Scientist: The target is the membrane-bound inhibitor of c-type lysozyme from Acinetobacter, and the binder is a 64-residue minibinder.

Target sequence: MTMIIASSAMLLACQQMDSRLQKAKPQPDSVIYQCDEQVRIEKQQLDEQTVRLKISDQLFDLTTFDAPDKSQKYYSSEQGLQPEQGLLWIENEQSATLKSLMLDHTIQIEDYPVIYQCQPSS

Starting binder: PSEREIRRTMRRLRRDYRNVYRKYKRRYGPEEGREYFRLSVRIFMRMYPPEYYDYFEEIIAELA

Where do they meet?

Colleague: The binder's first helix follows the target from H105 to D111, while its second covers a hydrophobic patch including target F65, L101 and L103. All structures and outcomes here come from prediction, not measurement.

Scientist: Take R27Y+Y48N. Binder R27 hydrogen-bonds to target Q108 and forms salt bridges with E110 and D111, while Y48, in a loop, grazes target L103. Does the binder become less sticky?

Colleague: Yes, far less, the prediction says, and no reliable pose emerges. Losing the salt bridges may explain it, but either replacement could be responsible.

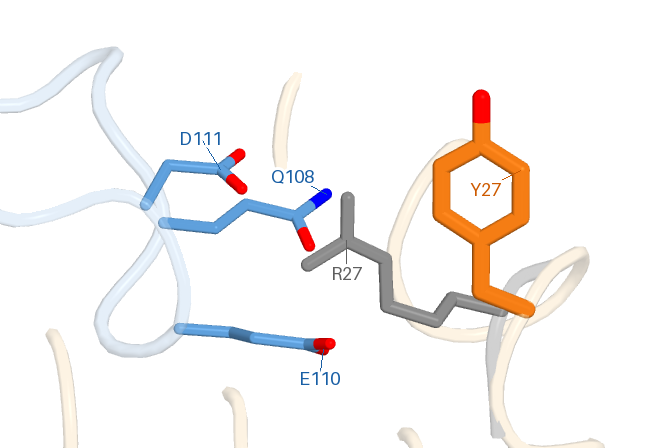
R27Y laid onto the earlier design's pose, with the old side chain gray, the new one orange and target Q108, E110 and D111 blue. The close-ups each come from a single predicted structure, whose polar contacts are dashed; the text goes by what most predictions agree on, which may be fewer bonds.

Scientist: In helix 2, E32 has no lasting contact and R42 rests on target F65. How does E32L+R42K compare with the start?

Colleague: Its predicted affinity is a close match, so the start stays. L32 brushes target P68, and lysine, also long and positive, still covers F65.

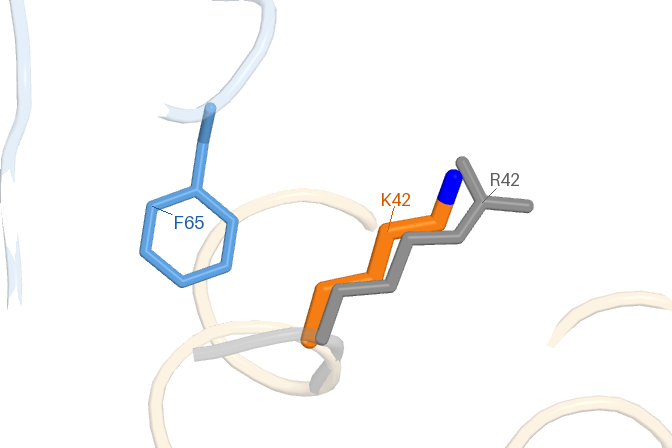
R42K beside target F65.

Scientist: Binder R46 also leans on target F65. Is R46Y expected to keep, gain or lose binding?

Colleague: To lose a great deal. Tyrosine still meets F65, so the contacts leave this unexplained.

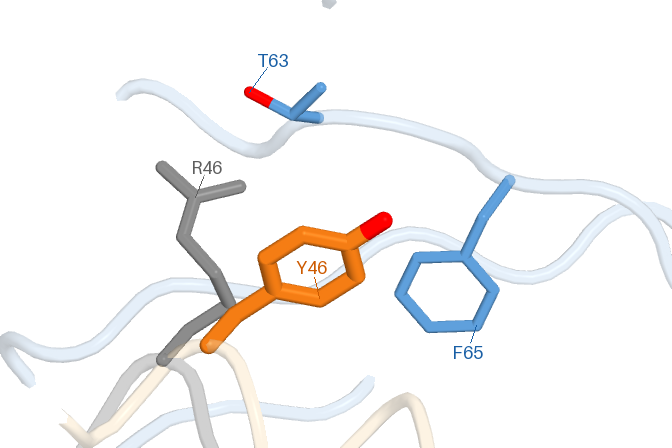
R46Y with target T63 and F65.

Scientist: F44, in helix 2, sits against target L103, D104 and H105. Is the F44W mutant less sticky?

Colleague: Yes, much less, as modelled. Tryptophan keeps those partners and binder R27 settles against target Q108, but binder M47 leaves target L103. The larger ring may crowd its neighbour.

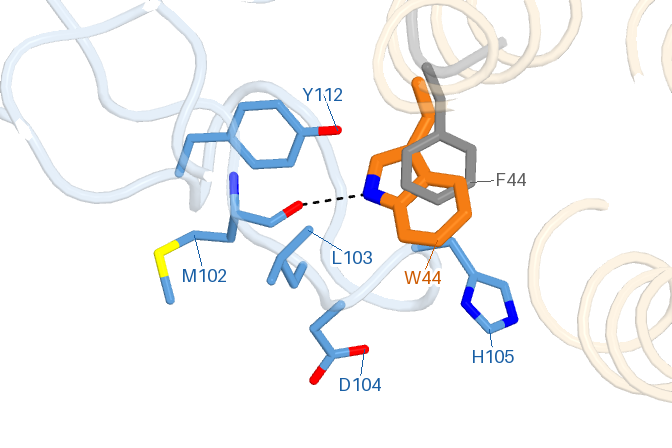
F44W with target L103, D104 and H105.

Scientist: M47 itself nestles among target E78, G86, L101 and L103. How does M47G compare?

Colleague: Its computed affinity falls far short. Glycine only skims E78, and binder Y36 loses target P68, although I43 gains target I109. Removing the side chain probably leaves a hollow unfilled.

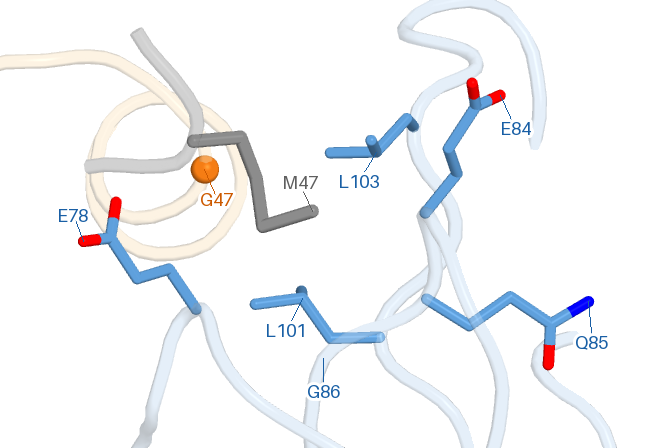
M47G with target E78, G86, L101 and L103.

Scientist: One turn away, binder I43 presses on target F65 and L101. Does I43M keep, gain or lose binding?

Colleague: A large loss is predicted, with no dependable placement. Flexible methionine may fit this patch less well than compact, branched isoleucine.

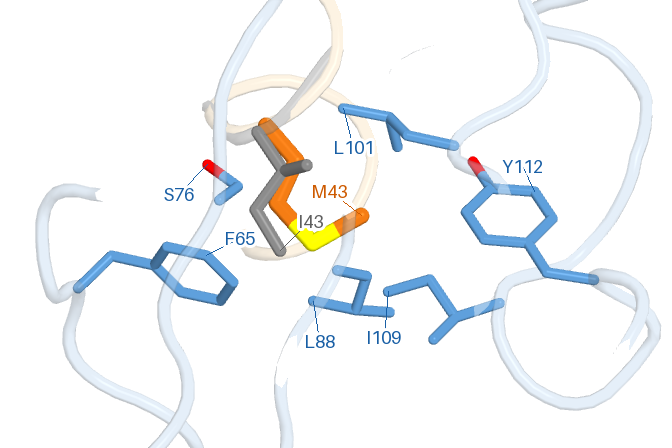
I43M with target F65, L88 and L101.

Scientist: E35, in helix 2, lies against target P68. Does E35D make the binder less sticky?

Colleague: No, it is predicted to be about equally sticky, and is not adopted. Aspartate keeps the charge and still reaches P68, so the extra length seems dispensable.

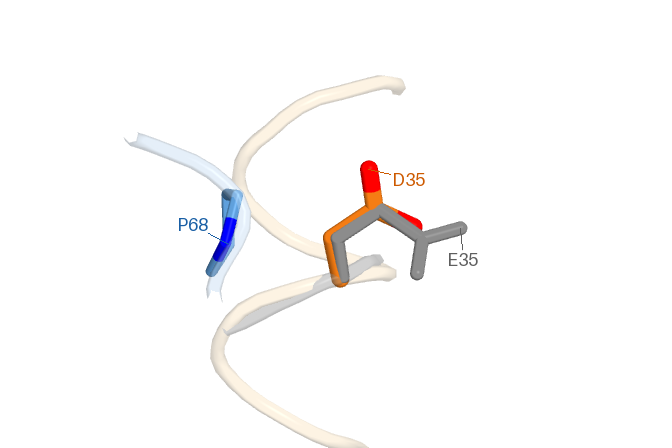
E35D beside target P68.

Scientist: How does E35R, reversing the charge at that same contact, compare?

Colleague: It falls far below the start in predicted affinity. Arginine hardly meets P68. Given the aspartate result, a shorter, acidic side chain seems to suit this spot.

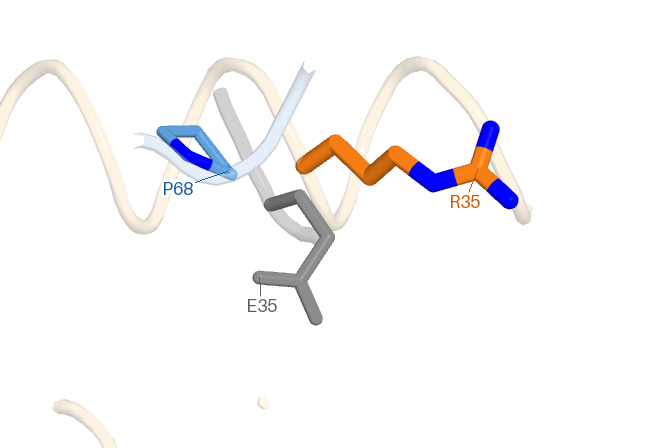
E35R beside target P68.

Scientist: Y17E+I43T changes a helix 1 contact with target H105 and the isoleucine on target F65 and L101. Is binding kept, gained or lost?

Colleague: Much is expected to be lost, and the pose is uncertain. Both replacements remove hydrophobic surface, a plausible cause, though their effects cannot be separated.

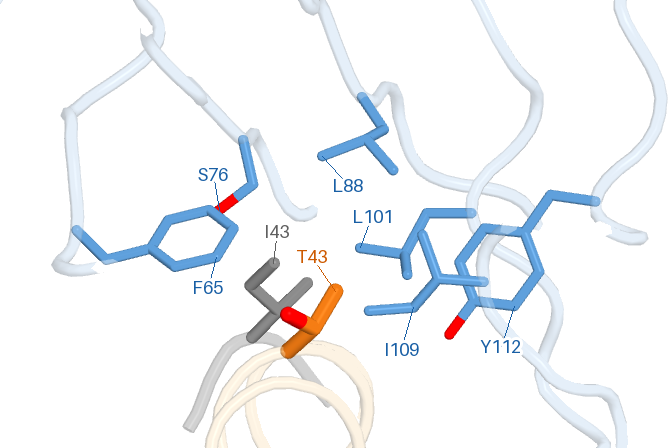
I43T with target F65, L88 and L101.

Scientist: Binder S40 touches target I109, while E32 has no regular partner. Is E32A+S40L less sticky?

Colleague: Yes, far less by prediction, with no convincing pose. Position 32 tolerates leucine in the earlier pair, so I suspect the added bulk at 40 obstructs the target.

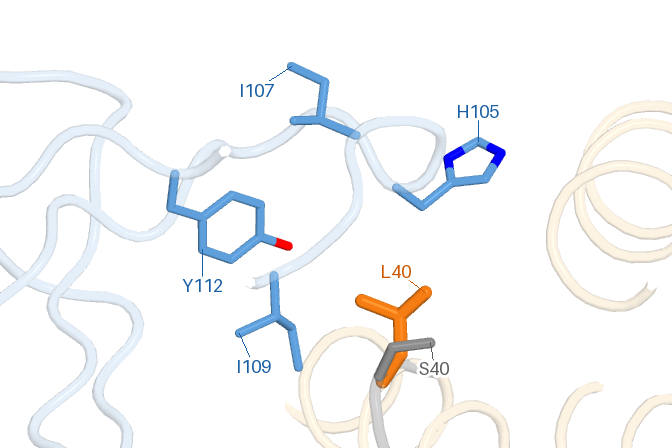
S40L with target H105, I109 and Y112.

Scientist: Binder D16 hydrogen-bonds to target H105, and M47 fills the hollow by target L101. How does D16N+M47L compare?

Colleague: Its modelled affinity is far lower. N16 lets go of H105, and L47 misses target G86. Either loss might outweigh the gains: hydrogen bonds from Y17 to target H105 and from R46 to the target's T63 backbone, and F44 reaching target Y112.

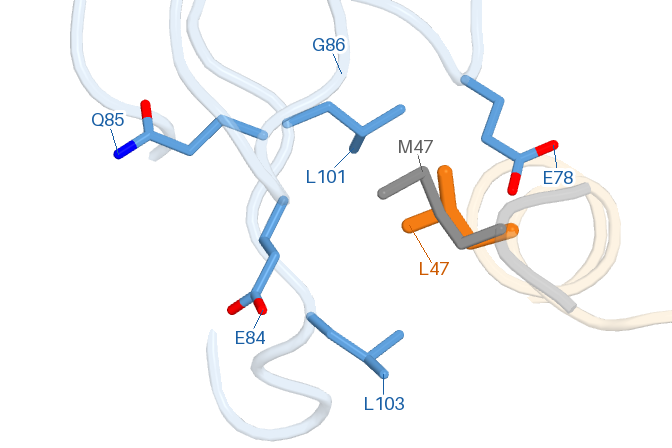
M47L with target E78, G86, L101 and L103.

Scientist: L13, in helix 1, also rests on target H105. Is L13Y expected to keep, gain or lose binding?

Colleague: To gain a great deal, making it the best design so far. Tyrosine stays on H105, and binder Y48 now sits against target L103. An aromatic ring probably offers histidine a broader face than leucine does.

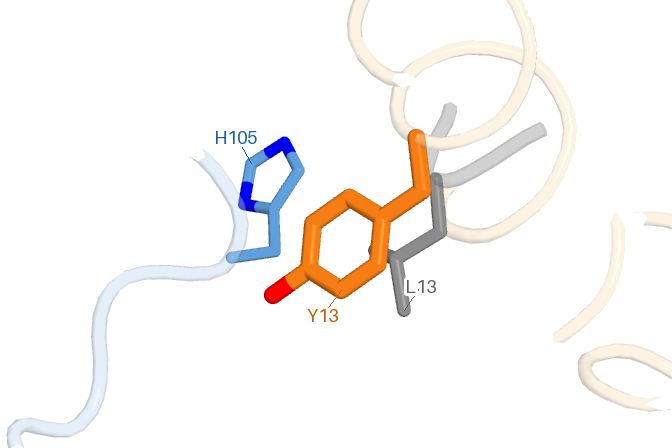
L13Y beside target H105.

Scientist: We carry Y13 forward, then. Its neighbour R12 only grazes target H105. Does adding R12E make the binder less sticky?

Colleague: No, about equally sticky in the prediction, so R12 stays. Glutamate makes no lasting contact, suggesting that charge matters little at this edge.

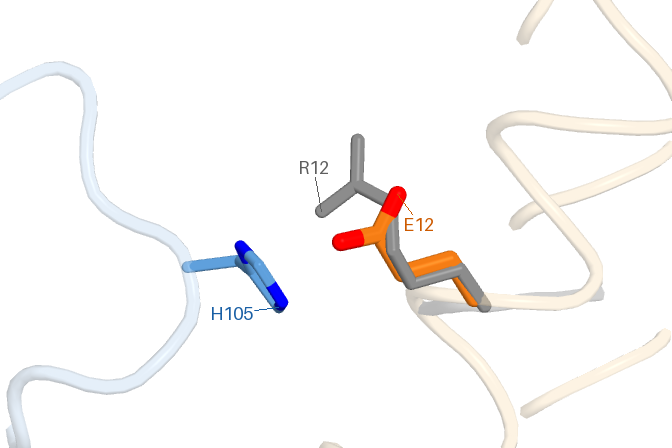
R12E near target H105.

Scientist: Along helix 1, V20 meets target T106, while Y24 lies on target Q108 and hydrogen-bonds to the I109 backbone. How does V20M+Y24H compare with the best design so far?

Colleague: It falls far short in predicted affinity. Both keep their packing partners, but the hydrogen bond disappears, perhaps because histidine is too short. Binder S40, R42 and Y48 also lose contacts while I43 gains target I109, a shift either replacement might cause.

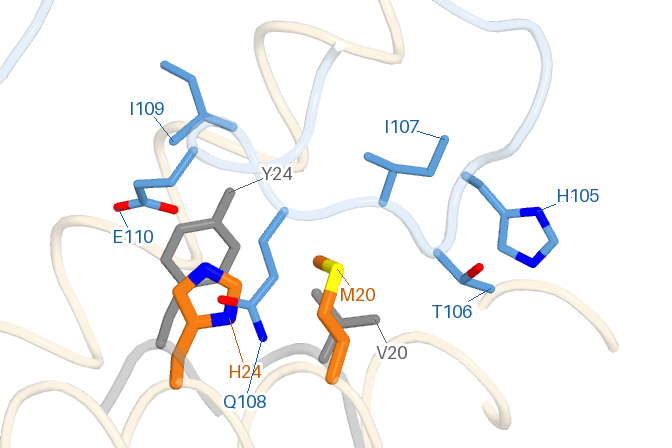
V20M+Y24H with target T106, Q108 and I109.

Scientist: Binder Y17 lies on target H105, and R42 on target F65. Does Y17K+R42N keep, gain or lose binding?

Colleague: It is expected to lose heavily, and cannot be placed reliably. Both mutants lacking the Y17 ring fare badly, hinting that it matters, but neither isolates it.

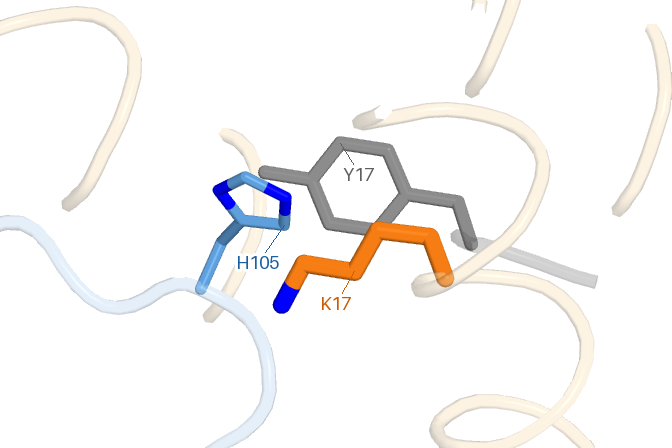
Y17K beside target H105.

Scientist: Binder M47 now touches target Q85 as well as E78, G86, L101 and L103. Is M47Y less sticky?

Colleague: Yes, much less, as computed. Tyrosine hydrogen-bonds to the target backbone at S77 and E78 but leaves Q85 and G86, and binder R42 and Y48 lose their packing. The rigid ring probably cannot follow the hollow as methionine does.

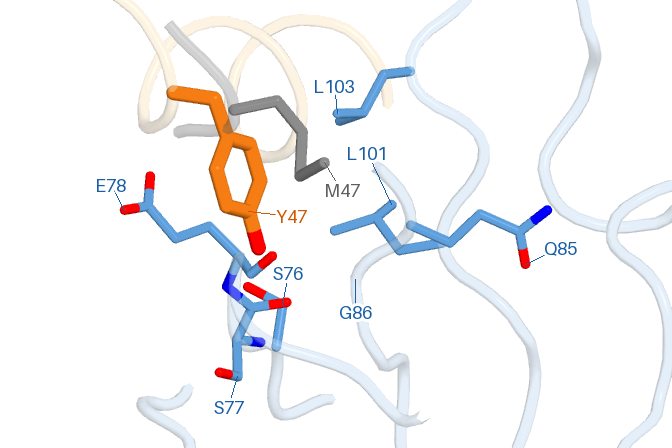
M47Y with target S77, E78, L101 and L103.

Scientist: Y21, in helix 1, has no consistent target contact, and S40 sits against target I109. How does Y21L+S40G compare?

Colleague: It outperforms the best design so far in predicted affinity, and both replacements carry forward. L21 stays off the target, G40 just brushes I109, and binder R27 loses its hydrogen bond to target Q108. Those contacts do not explain the gain. Less bulk at 40 would fit the S40L result, but Y21L may contribute.

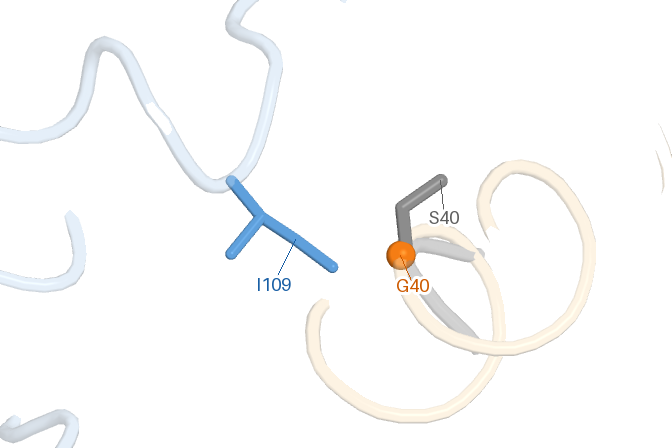
S40G beside target I109.

Scientist: Next door, binder L39 tucks among target F65, A67, Y74 and I109. Is L39I expected to keep, gain or lose binding?

Colleague: To lose a lot. Isoleucine misses Y74 and binder R46 leaves F65, although R27 regains its hydrogen bond and binder E32 meets target P68. Branching nearer the backbone probably shortens the reach into this pocket.

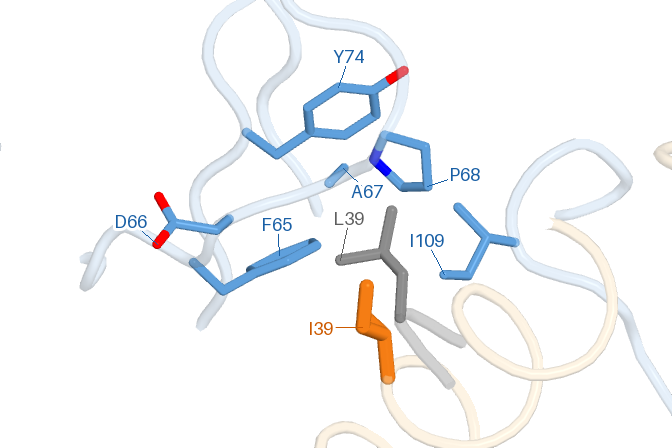
L39I with target F65, A67, Y74 and I109.

Scientist: Which design is best overall?

Colleague: The one carrying L13Y+Y21L+S40G, predicted to bind far better than the start, with a confidently modelled interface.

Final binder: PSEREIRRTMRRYRRDYRNVLRKYKRRYGPEEGREYFRLGVRIFMRMYPPEYYDYFEEIIAELA

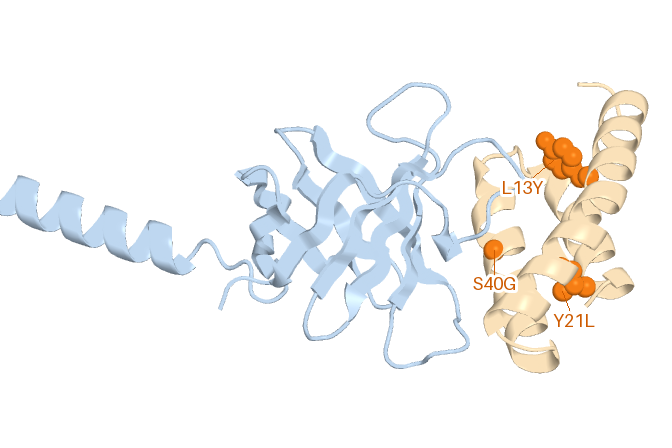
The final complex, with the target pale blue, the binder pale orange and the side chains that differ from the start as orange spheres.

Scientist: What does this target want from a binder?

Colleague: On helix 2, the predictions favor precisely shaped hydrophobic side chains, L39, I43, F44 and M47, over target F65, Y74, L101 and L103. Around them, they favor arginine over tyrosine at 46, an acid at 35 and probably a tiny residue at 40, while 42 accepts arginine or lysine.

On helix 1, they favor tyrosine at 13 against target H105, flanked by D16 and Y17. Binder Y24 bonding to the target backbone and R27 facing acidic target E110 and D111 also look worth keeping, though the evidence for 16, 17, 24 and 27 comes from paired replacements.

They argue against enlarging 44, putting glycine or tyrosine at 47, or placing arginine at 35. Even conservative replacements at 39 and 43 are best avoided, since this patch appears to need shape as much as hydrophobicity.